How does a small helical protein hold a surface where oily side chains lie among charged ones? This site on the IstB-like ATP binding protein from Alicyclobacillus macrosporangiidus poses that problem: covering its hydrophobic groups can pay, but stripping water from its charges costs energy.

Target: MQAPQRCGASVRVVQTFTHNPRRLKGTVKLELEKSLMRSFSAGNWLNAHHNILITGPTGVGKSYIACALGNFACRQGRTTRYFRTSRIMSELAMARGDGSFQRVLSKLAKTEVLILDDFGLSPLTSNQCTDLMEVIDDRTNAVTIIASRLPIENWYATFEDPTTADAILDRLVHNAYKIRLTGESMRKIRGFLTEDSAETRE

Starting binder, 80 residues: DEEEYDFTEKELEIIKQFDVMMDVYEEIVEDNPDDGNDAVVEFMIFLVLMYAVARKFGIDPDKAFSIFMSYFLSDDDDDE

Computed backbone of the complex, before any changes:
Amino acid sequence: MQAPQRCGASVRVVQTFTHNPRRLKGTVKLELEKSLMRSFSAGNWLNAHHNILITGPTGVGKSYIACALGNFACRQGRTTRYFRTSRIMSELAMARGDGSFQRVLSKLAKTEVLILDDFGLSPLTSNQCTDLMEVIDDRTNAVTIIASRLPIENWYATFEDPTTADAILDRLVHNAYKIRLTGESMRKIRGFLTEDSAETRE
Amino acid sequence: DEEEYDFTEKELEIIKQFDVMMDVYEEIVEDNPDDGNDAVVEFMIFLVLMYAVARKFGIDPDKAFSIFMSYFLSDDDDDE
């Protein structure tokens, strides 16, 4: 996810400053207010410990947004881990079998940003619900980012154990930031990610 | 520093991508019009798209943010 870089240099671009067609109607300026930008650039959204729930149809935009937020957290010195949900559930099951479960839970509890991708793609068995509850229960001072093709109101049905489902979803959704993508938004994101800017590269 | 005016061509490319970025940003914001966390969600989307521009040009995301702030937002009444 991280790009290898050489340090880009800063230059004053006189023509660009005098031709800024995006100095900008009030809506965008309000949303990017100086104090808000400073707060988020300092990582204050990470310190609030609110989860981030990204929903929308099948496509790469959800995973991209989740990983980009994780990369931003990494650049702020925060630990980040990414899993497809089925993969982390398999790892937890194996950890129970080989005696390392508490070590794995401790590592996940210390991870400041945990990304669970493809959430709800496969139903969670009762054992998996229990394991996920243990992970979520230890993360009250951390950020969990969930990417799912299912709307949040459909998540309950993906848990085999309803009691555990209530507990997990209460913790995930409480005060969470929600990002909803439509098919059009996903197409625009994909186009932007694949759009070539190599006009004079050689 | 060898980047004074030698980078006009590259910087024009970056600014073109910021224009495209803002079109995408506005589309996504329309998907999320009012959930009580509007400013935070909008800023998260903005960050994500800014990272995409930085990645395309192999520049530091902090540098991309600085260029955007300088070119698109007037922020010279810094009271900090």

All structures and effects on binding here are computed, not measured. Each trial modifies the incumbent, the best design so far. Residues are the binder's unless assigned to the target.

## Trial 1

What comes of alanine in place of Leu49 and asparagine in place of Arg55?

Prediction: The variant ranks lower, with no reliable placement. Leu49 rests on target Phe192, which alanine may not reach; Arg55 has no lasting partner.

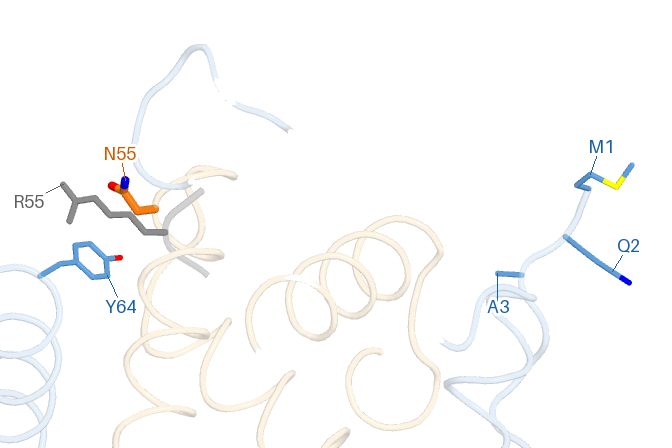
Asparagine in place of Arg55 near target Tyr64, with old side chains gray, new ones orange and target residues blue. The close-ups each come from a single predicted structure, whose polar contacts are dashed; the text follows the consensus of the predictions, so the two can differ.

## Trial 2

What about isoleucine in place of Arg55 and histidine in place of Asp60?

Prediction: The pair is expected to hurt, and docking becomes uncertain. Asp60 forms a salt bridge with target Arg75, and histidine lacks the necessary negative charge.

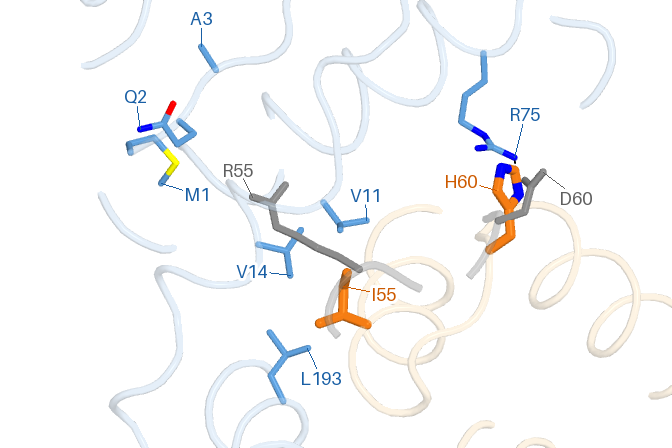
Isoleucine and histidine in place of Arg55 and Asp60, with target Arg75 and Leu193.

## Trial 3

How do glycine in place of Val40, leucine in place of Ile59, phenylalanine in place of Tyr71 and alanine in place of Phe72 fare?

Prediction: They rank far lower, without a dependable pose. Glycine removes the side chain lying against target Phe40 and Tyr177 and may loosen the second helix, though the other swaps could contribute.

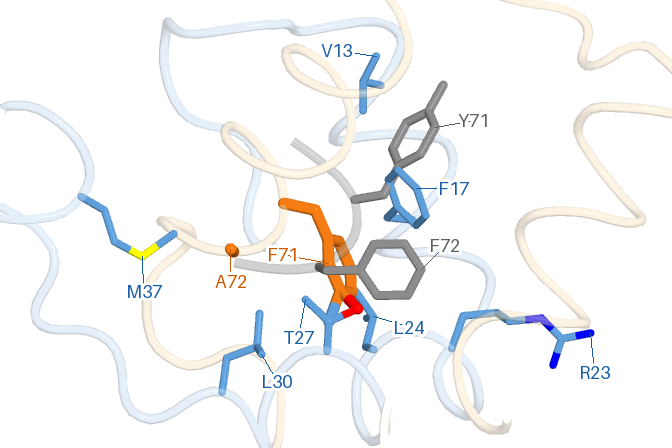
Phenylalanine and alanine in place of Tyr71 and Phe72, near target Phe17 and Leu24.

## Trial 4

What follows from tyrosine in place of Val41 and aspartate in place of Ser74?

Prediction: These are expected to reduce affinity sharply, and no clear complex emerges. Val41 only grazes the target strand from Tyr177 to Ile179, where a ring may not fit. Ser74 has no steady contact.

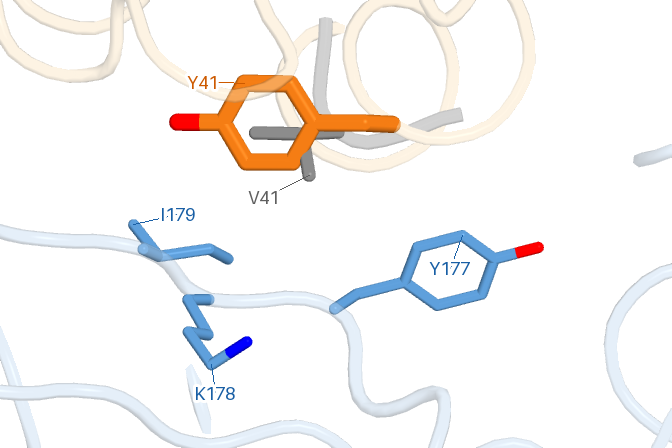
Tyrosine in place of Val41, beside target Tyr177, Lys178 and Ile179.

## Trial 5

What happens with proline in place of Glu27, glutamate in place of Asp35, alanine in place of Asp60 and phenylalanine in place of Pro61?

Prediction: The variant ranks about level, and the incumbent stays. Salt bridges to target Arg180 and Arg75 vanish, but so does Glu27's like-charge encounter with target Glu184. The binder shifts, bringing Gln17 onto target Phe192; gains and losses may cancel.

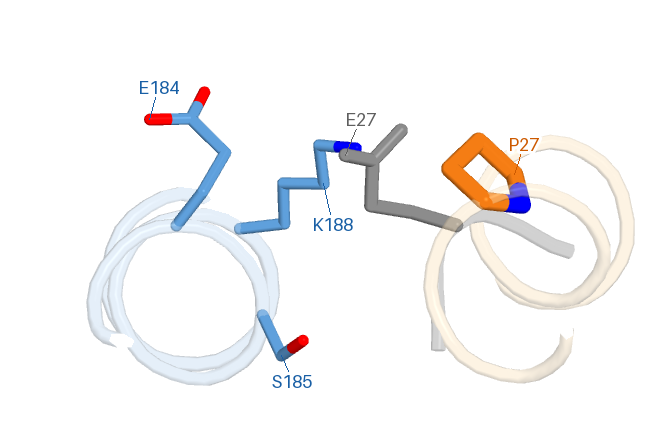
Proline in place of Glu27, near target Glu184, Ser185 and Lys188.

## Trial 6

Where do glutamine in place of Ile15, threonine in place of Tyr25, methionine in place of Phe43 and serine in place of Ile59 lead?

Prediction: The design ranks far lower, its position unresolved. Only Phe43 has steady target partners, Met37 and Phe40. The other swaps remove hydrophobic bulk that may support the binder's fold.

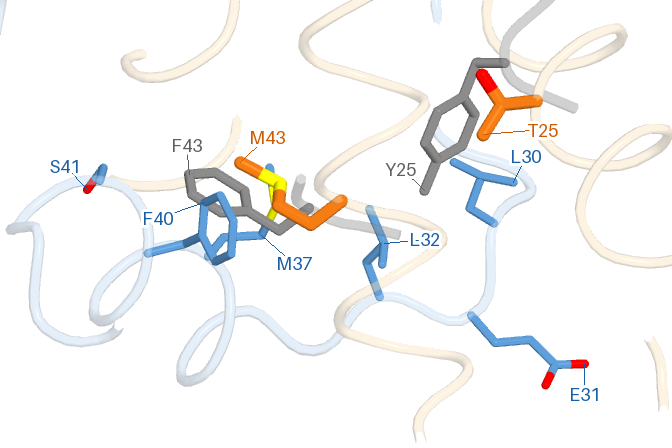
Methionine and threonine in place of Phe43 and Tyr25, near target Met37 and Phe40.

## Trial 7

What of leucine in place of Val40, histidine in place of Glu42, tryptophan in place of Phe43 and aspartate in place of Met44?

Prediction: The set is expected to hurt greatly, leaving no trustworthy pose. Met44 nestles among target Trp45, Ile52, Leu69 and Tyr177, so burying aspartate's charge there is a likely culprit.

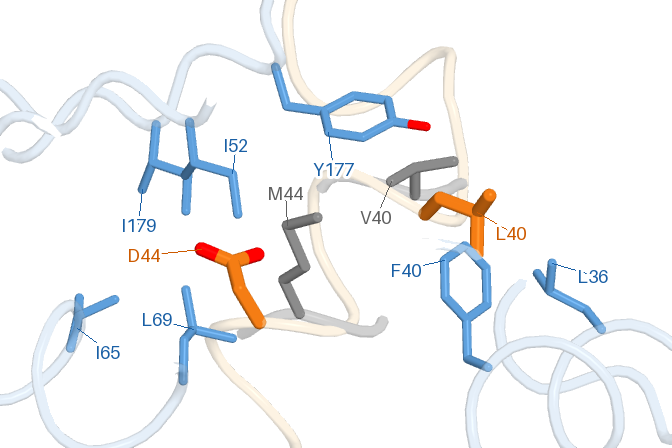
Aspartate and leucine in place of Met44 and Val40, overlaid on the earlier pose near target Ile52 and Tyr177.

## Trial 8

How does the binder respond to arginine in place of Glu42 and tyrosine in place of Phe43?

Prediction: The pair is expected to enhance affinity, and both swaps enter the incumbent. Position 42, previously unpartnered, now forms a salt bridge with target Glu31. Tyr43 keeps the packing on target Met37 and Phe40, adds Leu32 and Leu36, and hydrogen-bonds to that glutamate's backbone. Either swap could drive the gain.

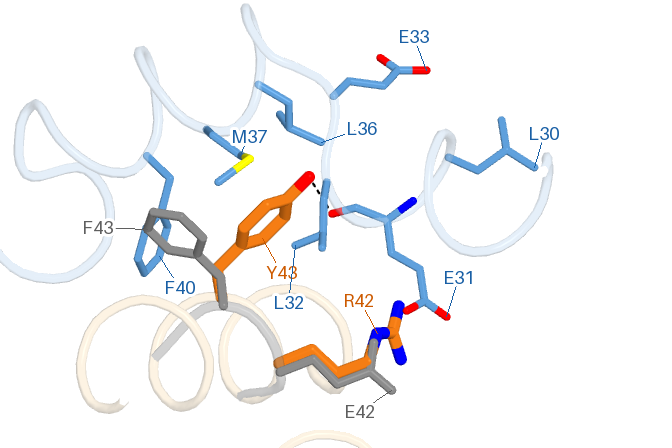
Tyrosine and arginine in place of Phe43 and Glu42, near target Glu31 and Phe40.

## Trial 9

What results from arginine in place of Gln17, alanine in place of Val41, leucine in place of Val48 and valine in place of Pro61?

Prediction: The variant ranks much lower and cannot be placed confidently. Val48 already meets target Tyr64, Ile65, Ala68 and Leu69, so leucine may crowd them. Packing on target Tyr177 and Arg75, by Val41 and Pro61, is also at stake.

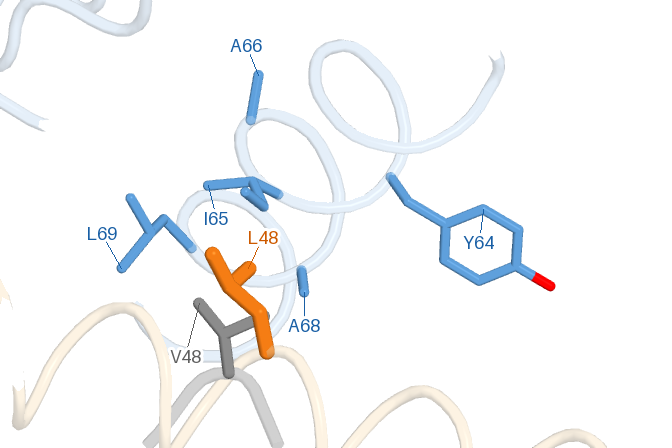
Leucine in place of Val48, facing target Tyr64, Ile65, Ala68 and Leu69.

## Trial 10

And glutamate in place of Asn37, glutamine in place of Met44, leucine in place of Phe46 and isoleucine in place of Tyr51?

Prediction: They are expected to reduce affinity greatly, with no settled docking. Glutamine approximates methionine's length but brings polarity into an oily pocket. Rings contacting target Met37 and Phe72 also disappear, so blame is hard to assign.

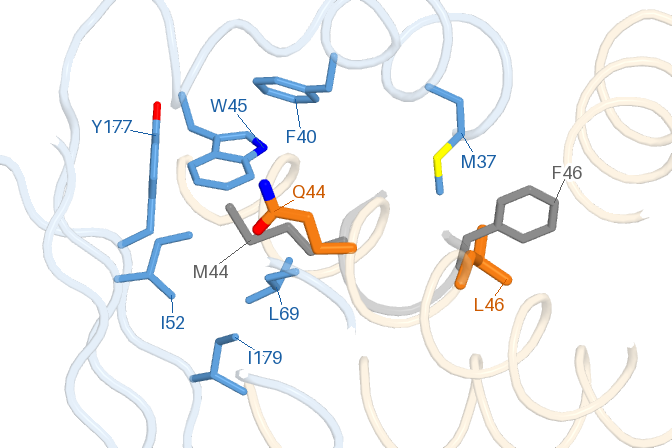
Glutamine and leucine in place of Met44 and Phe46, near target Trp45 and Met37.

## Trial 11

What do glutamine in place of Glu3, proline in place of Glu27, glutamate in place of Asp31 and leucine in place of Met69 do?

Prediction: The combination ranks lower. Lengthening Asp31 forfeits its hydrogen bonds to target Thr182 and Ser185, suggesting that reach matters as well as charge. Proline gives up the incumbent's salt bridge to target Lys188, and Leu69 leaves target Lys34.

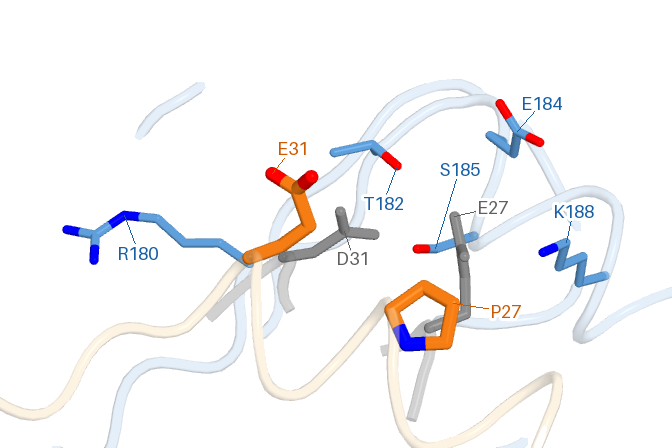
Glutamate and proline in place of Asp31 and Glu27, near target Thr182 and Lys188.

## Trial 12

How about arginine in place of Tyr43, phenylalanine in place of Val48, isoleucine in place of Tyr51 and tryptophan in place of Met69?

Prediction: These are expected to hurt badly, and the pose is indeterminate. Arginine brings charge to Tyr43's largely hydrophobic surroundings, while phenylalanine may overfill the space against target Ile65 and Ala68.

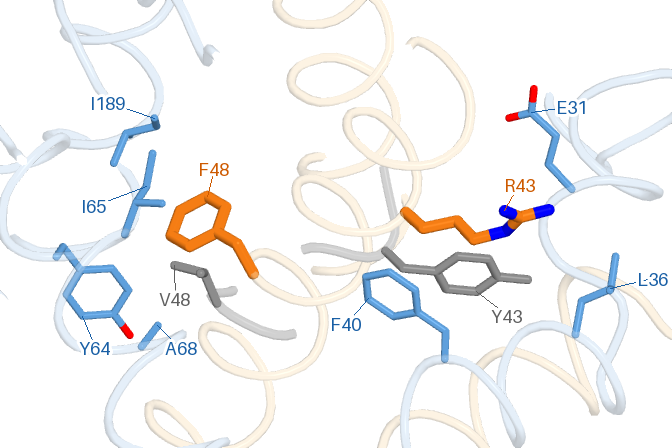
Arginine and phenylalanine in place of Tyr43 and Val48, near target Phe40 and Ile65.

## Trial 13

What is the effect of threonine in place of Tyr43, tyrosine in place of Leu49, methionine in place of Phe65 and methionine in place of Phe68?

Prediction: The design ranks far lower, lacking a credible placement. Tyr43 and Phe65 both touch target Met37, and Leu49 touches target Phe192. Several packing points change together, and the contacts single out no cause.

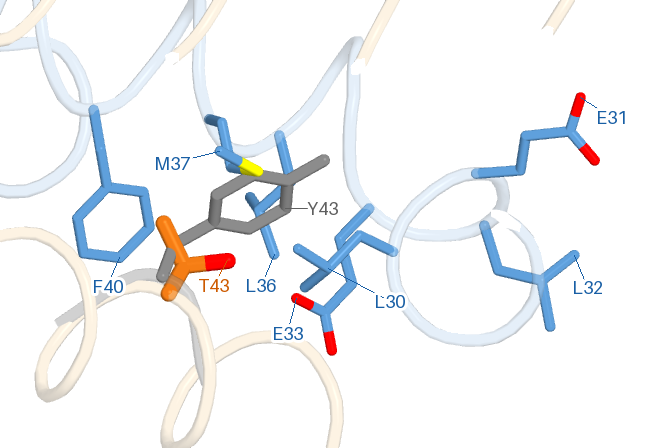
Threonine in place of Tyr43, near target Leu36, Met37 and Phe40.

## Trial 14

What changes with lysine in place of Leu47 and leucine in place of Phe72?

Prediction: The pair is expected to reduce affinity. Lys47 still touches target Phe72 but loses target Phe40, and neighboring residues slip off target Met37. The binder's new Leu72 finds target Val28, apparently too little compensation.

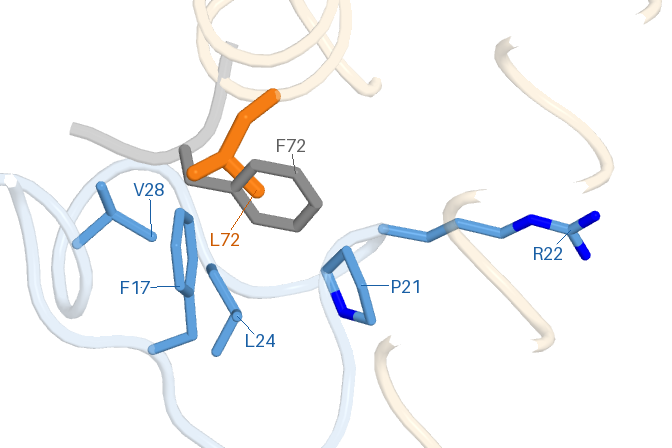
Leucine in place of binder Phe72, near target Arg22 and Val28.

## Trial 15

How do methionine in place of Ile28 and tyrosine in place of Phe72 compare?

Prediction: They rank lower. Met28 keeps target Ile189 but loses target Leu181, which may outweigh Tyr72's new contact with target Thr27.

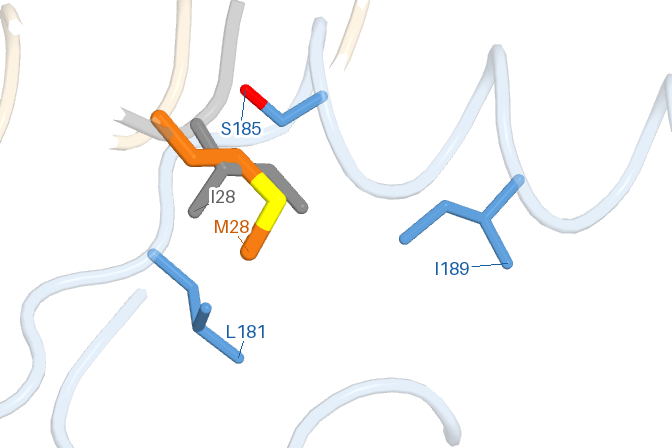
Methionine in place of Ile28, beside target Leu181, Ser185 and Ile189.

## Trial 16

What comes of leucine in place of Met22, valine in place of Glu27, alanine in place of Tyr43 and alanine in place of Val48?

Prediction: The set is expected to help, and all four swaps carry forward. Val27 packs against target Glu184, Ser185 and Lys188, shedding both a repulsion and a salt bridge. Ala48 makes a backbone hydrogen bond to target Tyr64, perhaps because less bulk lets the helix approach. Ala43 retains only target Leu36, so the gain comes despite lost contacts.

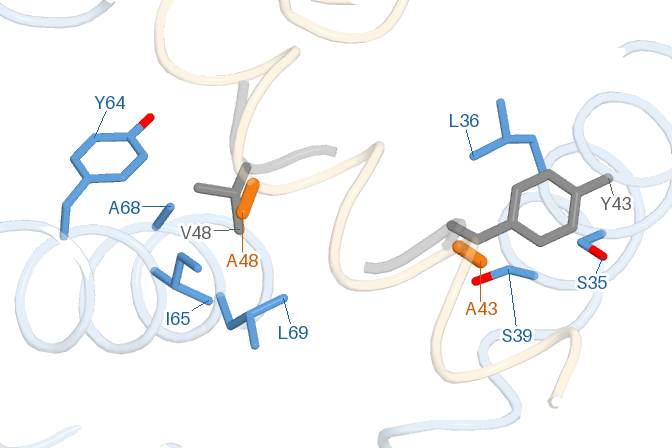
Alanines in place of Tyr43 and Val48, near target Leu36 and Tyr64.

## Trial 17

What about glutamate in place of Asp19, leucine in place of Ala48, glycine in place of Asp62 and histidine in place of Phe72?

Prediction: The variant ranks far lower. Leu48 touches more of the target yet loses the hydrogen bond to Tyr64, and Tyr51 leaves target Ala68 and Asn71, consistent with bulk displacing the helix. Asp19's salt bridge to target Arg23 also goes.

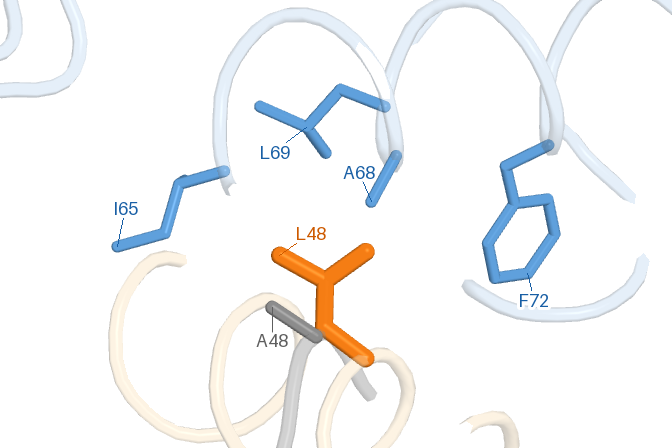
Leucine in place of Ala48, against target Ile65, Ala68 and Leu69.

## Trial 18

What happens with lysine in place of Val20, leucine in place of Ile28, tyrosine in place of Ala43 and tyrosine in place of Met69?

Prediction: Together they are expected to enhance affinity, and all are kept. Lys20 preserves the packing on target Phe192 while its charged tip pairs with target Glu195. Leu28 holds target Leu181, trading Ile189 for Ser185. Tyr43 reaches target Phe40 and Trp45, and position 69, formerly unengaged, hydrogen-bonds to target Lys34. Their separate contributions are unknown.

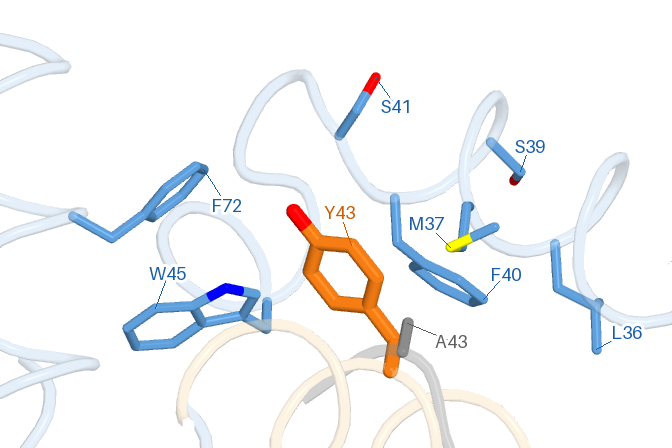
Tyrosine in place of Ala43, near target Phe40 and Trp45.

## What the target wants

Trial 18 yields the best design, which ranks far above the start and has a confidently predicted interface.

Final binder: DEEEYDFTEKELEIIKQFDKMLDVYEVLVEDNPDDGNDAVVRYMIFLALMYAVARKFGIDPDKAFSIFYSYFLSDDDDDE

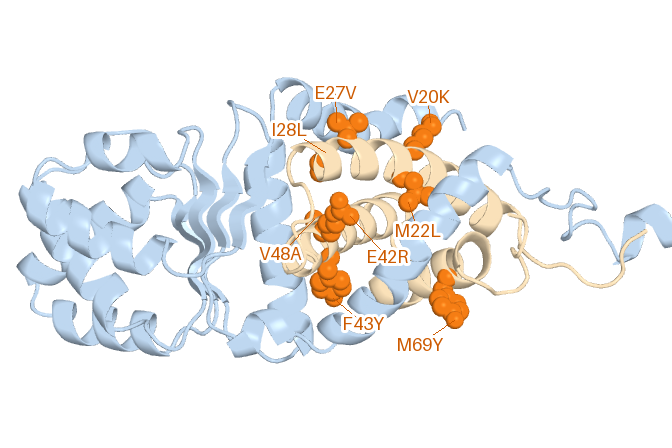
The final complex, with the target pale blue, the binder pale orange and changed side chains as orange spheres.

The predictions favor a hydrophobic second helix: Met44 among target Trp45, Ile52 and Leu69, Leu47 and Tyr51 against target Phe72, and a small residue at 48 beside target Tyr64. Tyrosine suits position 43, although alanine is tolerated. Met21, Val24, Ala52 and Val53 cover target Phe192.

Around that core, they favor uncharged Val27 beside target Glu184, short Asp31 at target Thr182 and Ser185, Lys20 opposite target Glu195, and acids at 60 and 62 opposite target Arg75. They disfavor polar residues at 44, lysine at 47 and anything larger than valine at 48, though each of these lessons is inferred from swaps made in combination.